Client: The target is a CBS domain-containing protein from Allobacillus: MFISGNSISAGGQARKNRGTKISSKEVFNMPMLKEVMTDTVIAADATDSLTETAKEMKNNDIGDLPVLEGNKLKGVVTDRDIVIRGLAEGKNPENTEVREIMTSKVISASPDTDVHEGVQQMESHQVKRLFIVENDNLQGVVTTGDLARNPQTKDIVDEVQSAIKEEK

The starting design is a 73-residue minibinder: SFLEEVRRNEGNPDKLRAILLVKVIELINEGKLTKEDILEFADFFRKYPGDEIFEKLYEFLKEKLEKIEEEEQ

Computed backbone of the complex, before any changes:
């Protein structure tokens, strides 16, 4: 019989579980970032003016934005950046594009990265948001706060944060 | 009005910073920054001592006004 295993589904296979099974779920049930990320992300276009960017921050009640060219994540900009790198340097906010003052080095991770590794990256780089990127395309975002409120990931956040405090 | 928007958002400093940032940008673009504007912002900055962004915006406004006054001489 050719069940096509459908098989398919079957998950079975998979994966998973193959092991020796001691309680495979408990040992290897670490979620991936794509399973817990928020996939609706408010962003600025790289060619937006500082004025447009500030209005986006005001309208969405947020103090930082990822900056995209097309679908590709190119940087991050904050309200502080607009003040210090824009206004304080004498740039015209109507004629200055956000990409001119953004931070181009963005801390990101693959969707297939597990949450423990993701939290370690966030803590070691001291960021509260980790952008999830595949082939430079922004796929979503995780925040430390969301992970701490999610029952599947709360203990992971606590463990990583506690370990870092112990190292001091 | 601006003052009404600020009053409606007292207690939400992230929103207030964005409101102030947008207002500052509008004043710069319109060329209408005055000493009265700076005094008005000073009252709001006193309500949030130690907020880095409010302090930087206030410092920027003072510097900009000084430059405007120098050019009018």
């Amino acid at each position: 019989m050719f069940i096509s295993g459908n098989s398919i589904s079957a998950g079975g296979q998979a994966r998973k579980n193959r092991g020796t099974k001691i309680s495979s779920k408990e040992v290897f049930n670490m979620p991936m970032l794509k399973e817990v990320m928020t996939d609706t992300v408010i962003a600025a276009d790289a060619t937006d003016s500082l004025t447009e960017t500030a209005k986006e921050m005001k309208n969405n009640d947020i103090g930082d934005l990822p900056v995209l060219e097309g679908n590709k994540l190119k940087g991050v900009v904050t309200d502080r950046d607009i003040v210090i790198r824009g206004l304080a340097e004498g740039k015209n906010p109507e004629n200055t594009e956000v990409r001119e003052i953004m931070t181009s080095k963005v801390i990101s991770a693959s969707p297939d990265t597990d949450v423990h590794e993701g939290v370690q990256q966030m803590e070691s780089h001291q960021v509260k948001r980790l952008f999830i990127v595949e082939n430079d395309n922004l796929q979503g975002v995780v925040t430390t706060g969301d992970l701490a409120r999610n029952p599947q990931t709360k203990d992971i956040v606590d463990e990583v944060q506690s370990a870092i405090k112990e190292e001091k | 009005s601006f003052l009404e928007e600020v009053r409606r958002n007292e207690g939400n400093p992230d929103k207030l910073r964005a409101i102030l940032l947008v207002k500052v940008i509008e004043l710069i673009n319109e060329g209408k920054l005055t000493k009265e504007d700076i005094l008005e912002f000073a009252d709001f900055f006193r309500k949030y001592p130690g907020d880095e962004i409010f302090e930087k915006l206030y410092e920027f406004l003072k510097e900009k006004l000084e430059k405007i006054e120098e050019e009018e001489q």

Where do they meet?

Consultant: At a mostly helical site, where the target's nonpolar Ala54, Ile82, Val83 and Leu87 are bordered by charged Lys55, Lys58, Asp61, Asp79, Arg80 and Glu94. The binder's second helix lays Leu21, Val22 and Ile25 across it, and its fourth adds Glu52, Ile53, Leu57 and Phe60. All structures and binding changes here are computed predictions, not laboratory measurements.

Client: What does the first mutation, L21A, do?

Consultant: Predicted affinity decreases sharply. Binder Leu21 rests against target Ala54, Asp79 and Ile82, and with alanine no reliable complex emerges. A lone methyl group probably leaves that space unfilled.

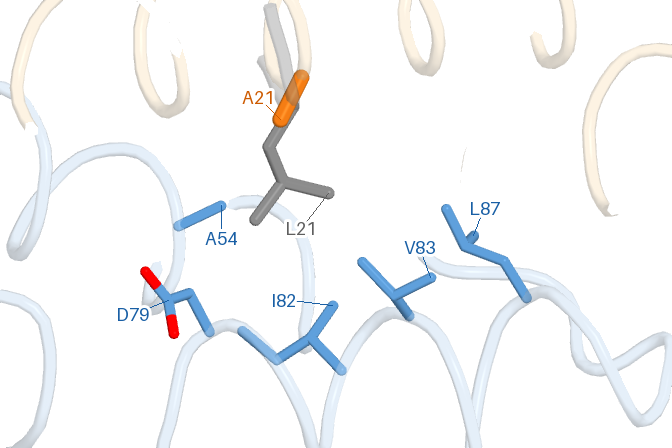
L21A overlaid on the earlier pose, with the old side chain gray, the new one orange, and target residues including Ala54, Asp79 and Ile82 blue. Only one of the repeated predictions is pictured each time, with dashes for its possible hydrogen bonds; the text follows the consensus of the predictions, so the two can differ.

Client: And L21N with E52P?

Consultant: Predicted affinity is far lower, and the binder's placement is uncertain. Asparagine brings a polar amide to leucine's packing site, while proline removes the salt bridge to target Arg80 and may distort the fourth helix. Either could be responsible.

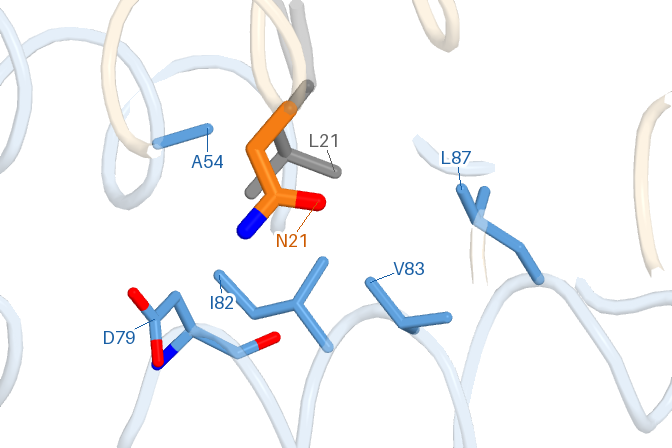
L21N overlaid on the earlier pose, near target Ala54, Asp79 and Ile82.

Client: How about V22D and I25H?

Consultant: They are predicted to weaken binding greatly. Binder Val22 touches target Ala54, Lys55 and Lys58, while Ile25 meets target Thr51, Leu87 and Pro93. The variant has no dependable docking, perhaps because burying polar groups costs too much, even with lysines near the aspartate.

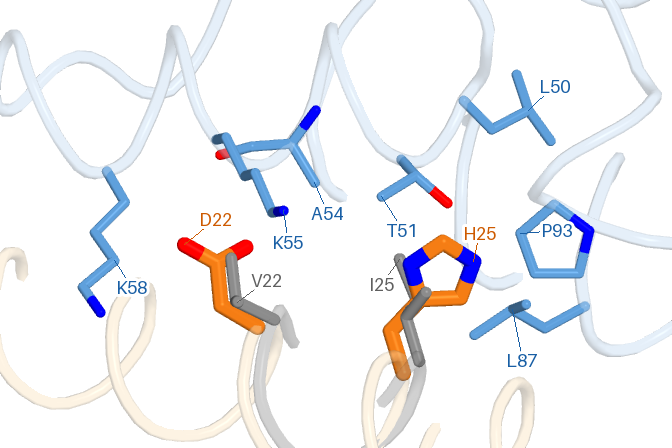
V22D and I25H overlaid on the earlier pose, near target Ala54, Lys58 and Leu87.

Client: What happens with I25T and N29K?

Consultant: The pair is computed to be strongly unfavorable, leaving no trustworthy arrangement to inspect. Threonine offers less nonpolar surface, and lysine replaces binder Asn29, which hydrogen-bonds to target Glu94. A possible attraction to that glutamate apparently cannot rescue the pair.

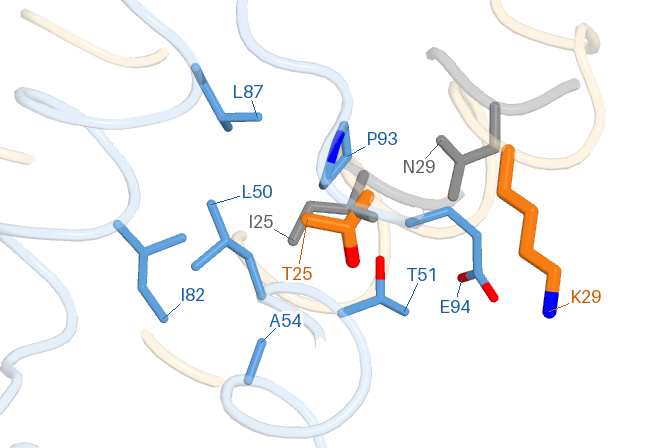
I25T and N29K beside target Thr51, Leu87, Pro93 and Glu94.

Client: And A18S with I19T?

Consultant: Predicted affinity is essentially unchanged, so the starting design remains the current lead. Both original residues lean on target Lys58. Binder Ser18 keeps that contact and adds target Met57, while Thr19 only grazes the lysine. Small effects may cancel.

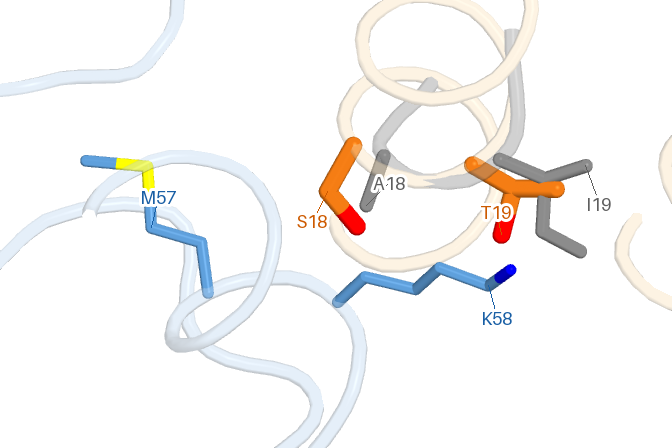
A18S and I19T beside target Met57 and Lys58.

Client: What about V22Q alone?

Consultant: It is predicted to diminish binding. Glutamine still meets target Lys55 and Lys58 but loses Ala54. Although binder Ile28 gains target Pro93 and Asn29 hydrogen-bonds to target Thr51, position 22 seems better served by a compact nonpolar group.

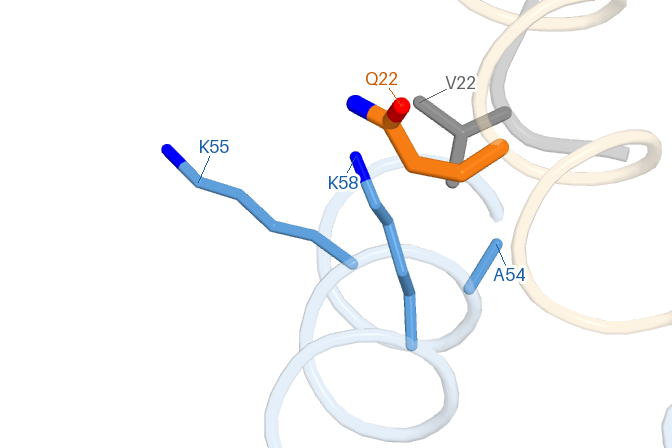
V22Q beside target Ala54, Lys55 and Lys58.

Client: How does the round with I25L and N29D go?

Consultant: Predicted affinity increases, and this becomes the current lead. Binder Leu25 keeps isoleucine's partners. Asp29 hydrogen-bonds to target Thr51 and the backbone of Glu94, despite that residue's like charge; carboxylates are good acceptors for hydroxyls and backbone amides. Elsewhere, binder Glu26 gains a salt bridge to target Lys55, and Leu21 reaches target Val83. The credit cannot be divided, and both mutations carry forward.

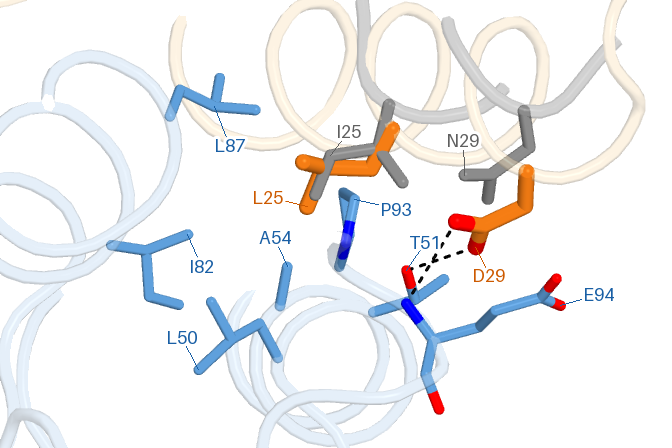
I25L and N29D beside target Thr51, Leu87, Pro93 and Glu94.

Client: From there, what do D29Q and I53Y do?

Consultant: Predicted affinity is lower than the current lead's. Binder Tyr53 extends from target Arg80 to Asp79 and Val83, but Gln29 loses aspartate's hydrogen bonds, and the Glu26 salt bridge disappears. The extra packing seemingly fails to compensate.

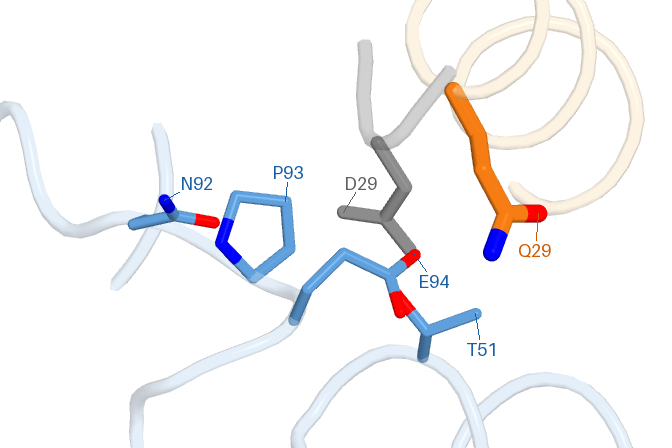
D29Q beside target Thr51, Pro93 and Glu94.

Client: And F60Y?

Consultant: It is computed to be highly unfavorable. Either ring rests on target Leu87, yet with tyrosine, binder Asp29 loses its hydrogen bonds and Ile28 leaves target Pro93. Accommodating the hydroxyl may shift how the binder sits.

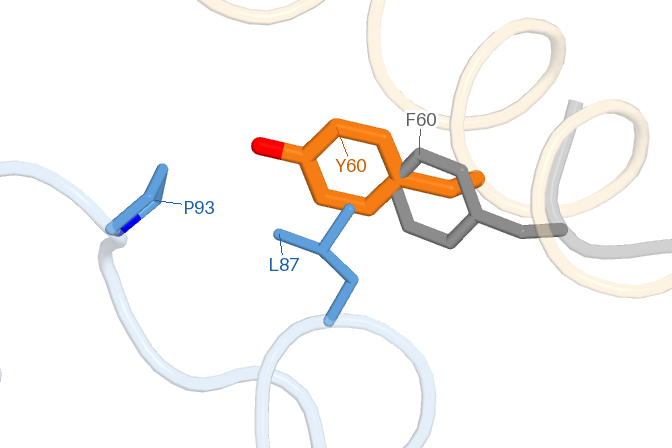
F60Y beside target Leu87 and Pro93.

Client: What comes of E26A with L57I?

Consultant: Predicted affinity decreases steeply. Alanine gives up the salt bridge and packing with target Lys55, whereas binder Ile57 touches target Val83 just as leucine does. The lost charge pair is a plausible cause, though isoleucine's branching could also matter.

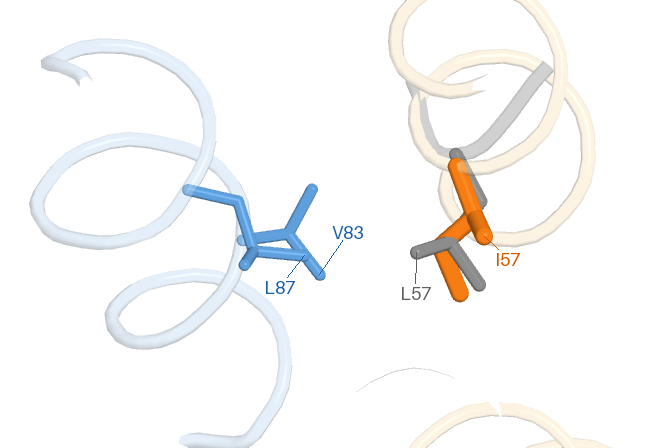
L57I beside target Val83 and Leu87.

Client: And D29K with E52L?

Consultant: Together they are predicted to weaken binding severely, with no credible bound structure. Lysine cannot accept aspartate's hydrogen bonds, and leucine cannot form a salt bridge with target Arg80. Their separate costs are unknown.

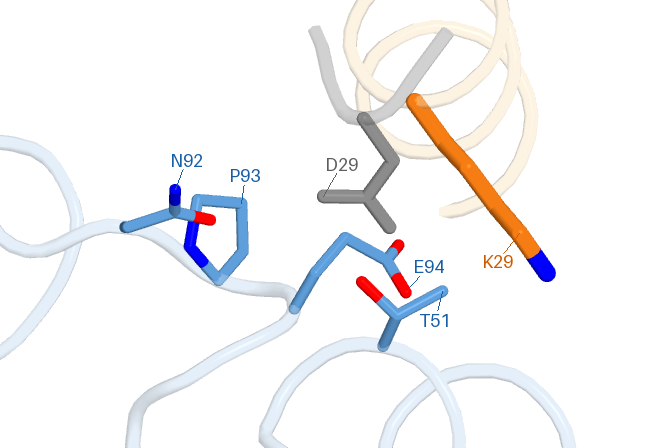
D29K beside target Thr51, Pro93 and Glu94.

Client: What does E26R do?

Consultant: Predicted affinity is much lower. Arginine still lies against target Lys55, but a salt bridge becomes a meeting of positive charges. Binder Arg17 pairs with target Asp79, apparently without making up the loss. This suggests that position 26 benefits from an acid.

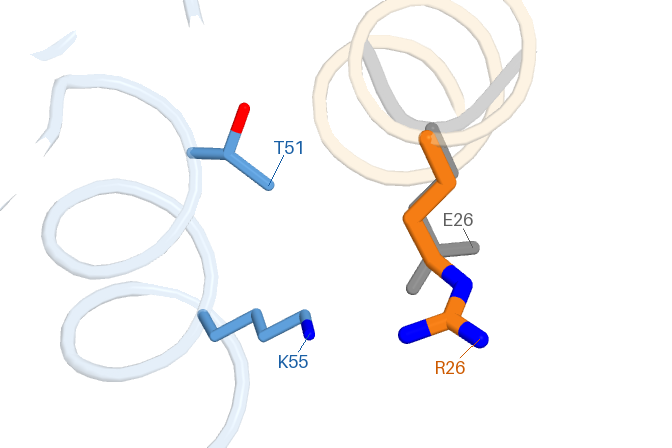
E26R beside target Thr51 and Lys55.

Client: How about F45K?

Consultant: It is predicted to diminish binding greatly. Neither residue at this third-helix position keeps contact with the target, yet binder Glu26 loses its salt bridge and Asp29 its hydrogen bonds. Direct contacts don't explain this; phenylalanine may support the binder's own fold.

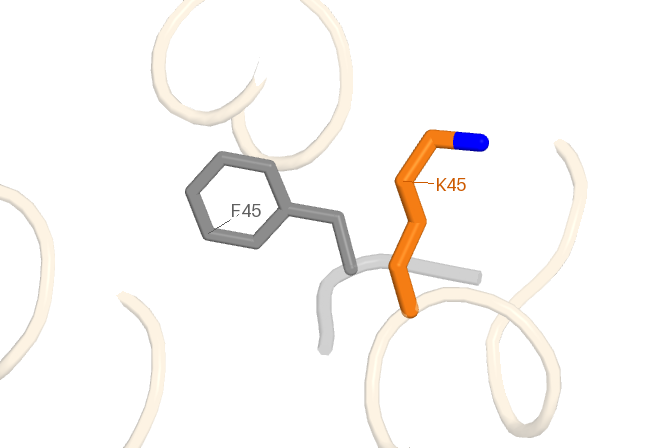
F45K, with no target residue near enough to draw.

Client: And L25F?

Consultant: Predicted affinity decreases markedly. The ring keeps leucine's partners and adds target Leu50, Ala54 and Ile82, but binder Glu26 parts from target Lys55, and binder Ile28 from target Pro93. The extra bulk probably displaces its neighbors.

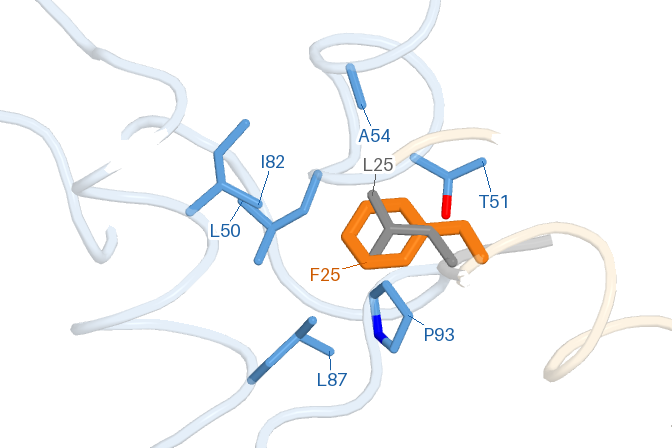
L25F among target Leu50, Thr51, Ala54, Ile82, Leu87 and Pro93.

Client: What about D29E with F60V?

Consultant: Predicted affinity stays about level, and neither is kept. Binder Glu29 retains the hydrogen bond to target Thr51 but not the one to Glu94's backbone. Val60 still meets target Leu87 and adds Ala88. Both seem tolerated, unless their effects offset each other.

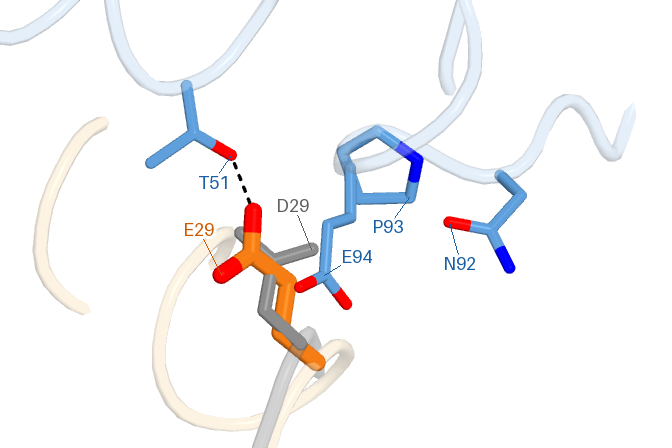
D29E beside target Thr51, Pro93 and Glu94.

Client: How does I28L fare?

Consultant: It is computed to be very unfavorable. Binder Ile28 sits against target Pro93, whereas leucine merely brushes target Leu87. Since the two are isomers, shape is the likely reason.

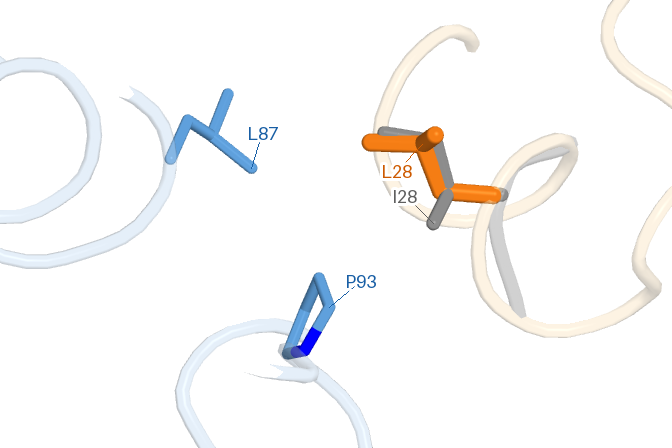
I28L beside target Leu87 and Pro93.

Client: And D29S?

Consultant: This is predicted to weaken binding. Serine hydrogen-bonds to target Glu94 but loses Thr51, as glutamine does. That supports the idea that reaching the threonine is part of aspartate's value.

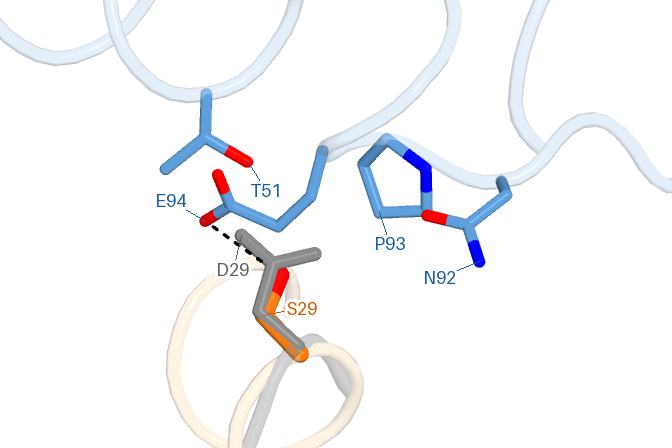
D29S beside target Thr51, Pro93 and Glu94.

Client: What does A18L do?

Consultant: It is predicted to boost binding and becomes the current lead. Where alanine touches only target Lys58, leucine also reaches Met57, Asp61 and Asp79. It probably fills spare room, covering the methionine and the carbon portions of the charged side chains more fully than alanine or serine can.

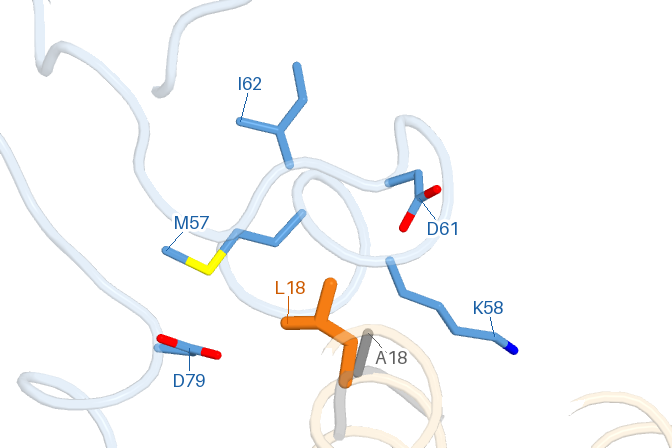
A18L among target Met57, Lys58, Asp61, Ile62 and Asp79.

Client: Which design is best overall?

Consultant: The one carrying A18L, I25L and N29D, with a confidently modelled interface and far higher predicted affinity than the start: SFLEEVRRNEGNPDKLRLILLVKVLELIDEGKLTKEDILEFADFFRKYPGDEIFEKLYEFLKEKLEKIEEEEQ

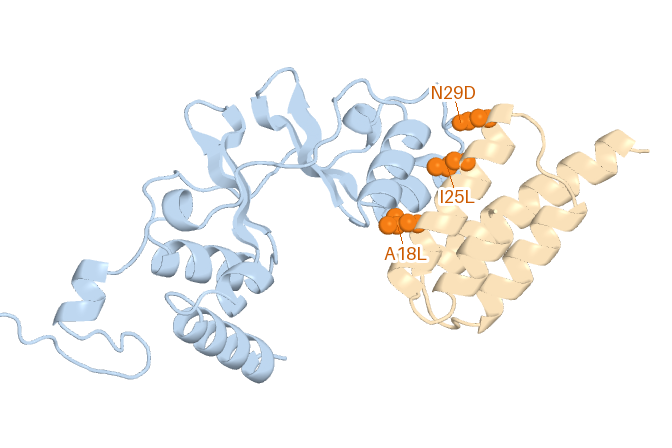
The final complex, with the target pale blue, the binder pale orange, and the A18L, I25L and N29D side chains as orange spheres.

Client: So what does this target want from a binder?

Consultant: The predictions favor a closely fitted nonpolar face on the binder's second helix: Leu18 by target Met57, Leu21 by Ile82 and Val83, Val22 by Ala54, Leu25 by Leu87, and Ile28 by Pro93. On the fourth helix, Ile53, Leu57 and Phe60 cover target Val83 and Leu87, and valine may also serve at 60.

Around that face they favor acids: binder Glu26 opposite target Lys55, and Asp29, or perhaps glutamate, accepting a hydrogen bond from target Thr51. Binder Glu5 and Glu52 pair with target Lys58 and Arg80, and binder Arg17 with target Asp79, though no round isolates their worth.

They argue against shrinking binder Leu21, making Val22 polar, placing phenylalanine at 25 or tyrosine at 60, reshaping Ile28, reversing Glu26's charge, or putting lysine at 45. Added bulk appears useful only where it leaves the neighboring hydrogen bonds and salt bridges in place.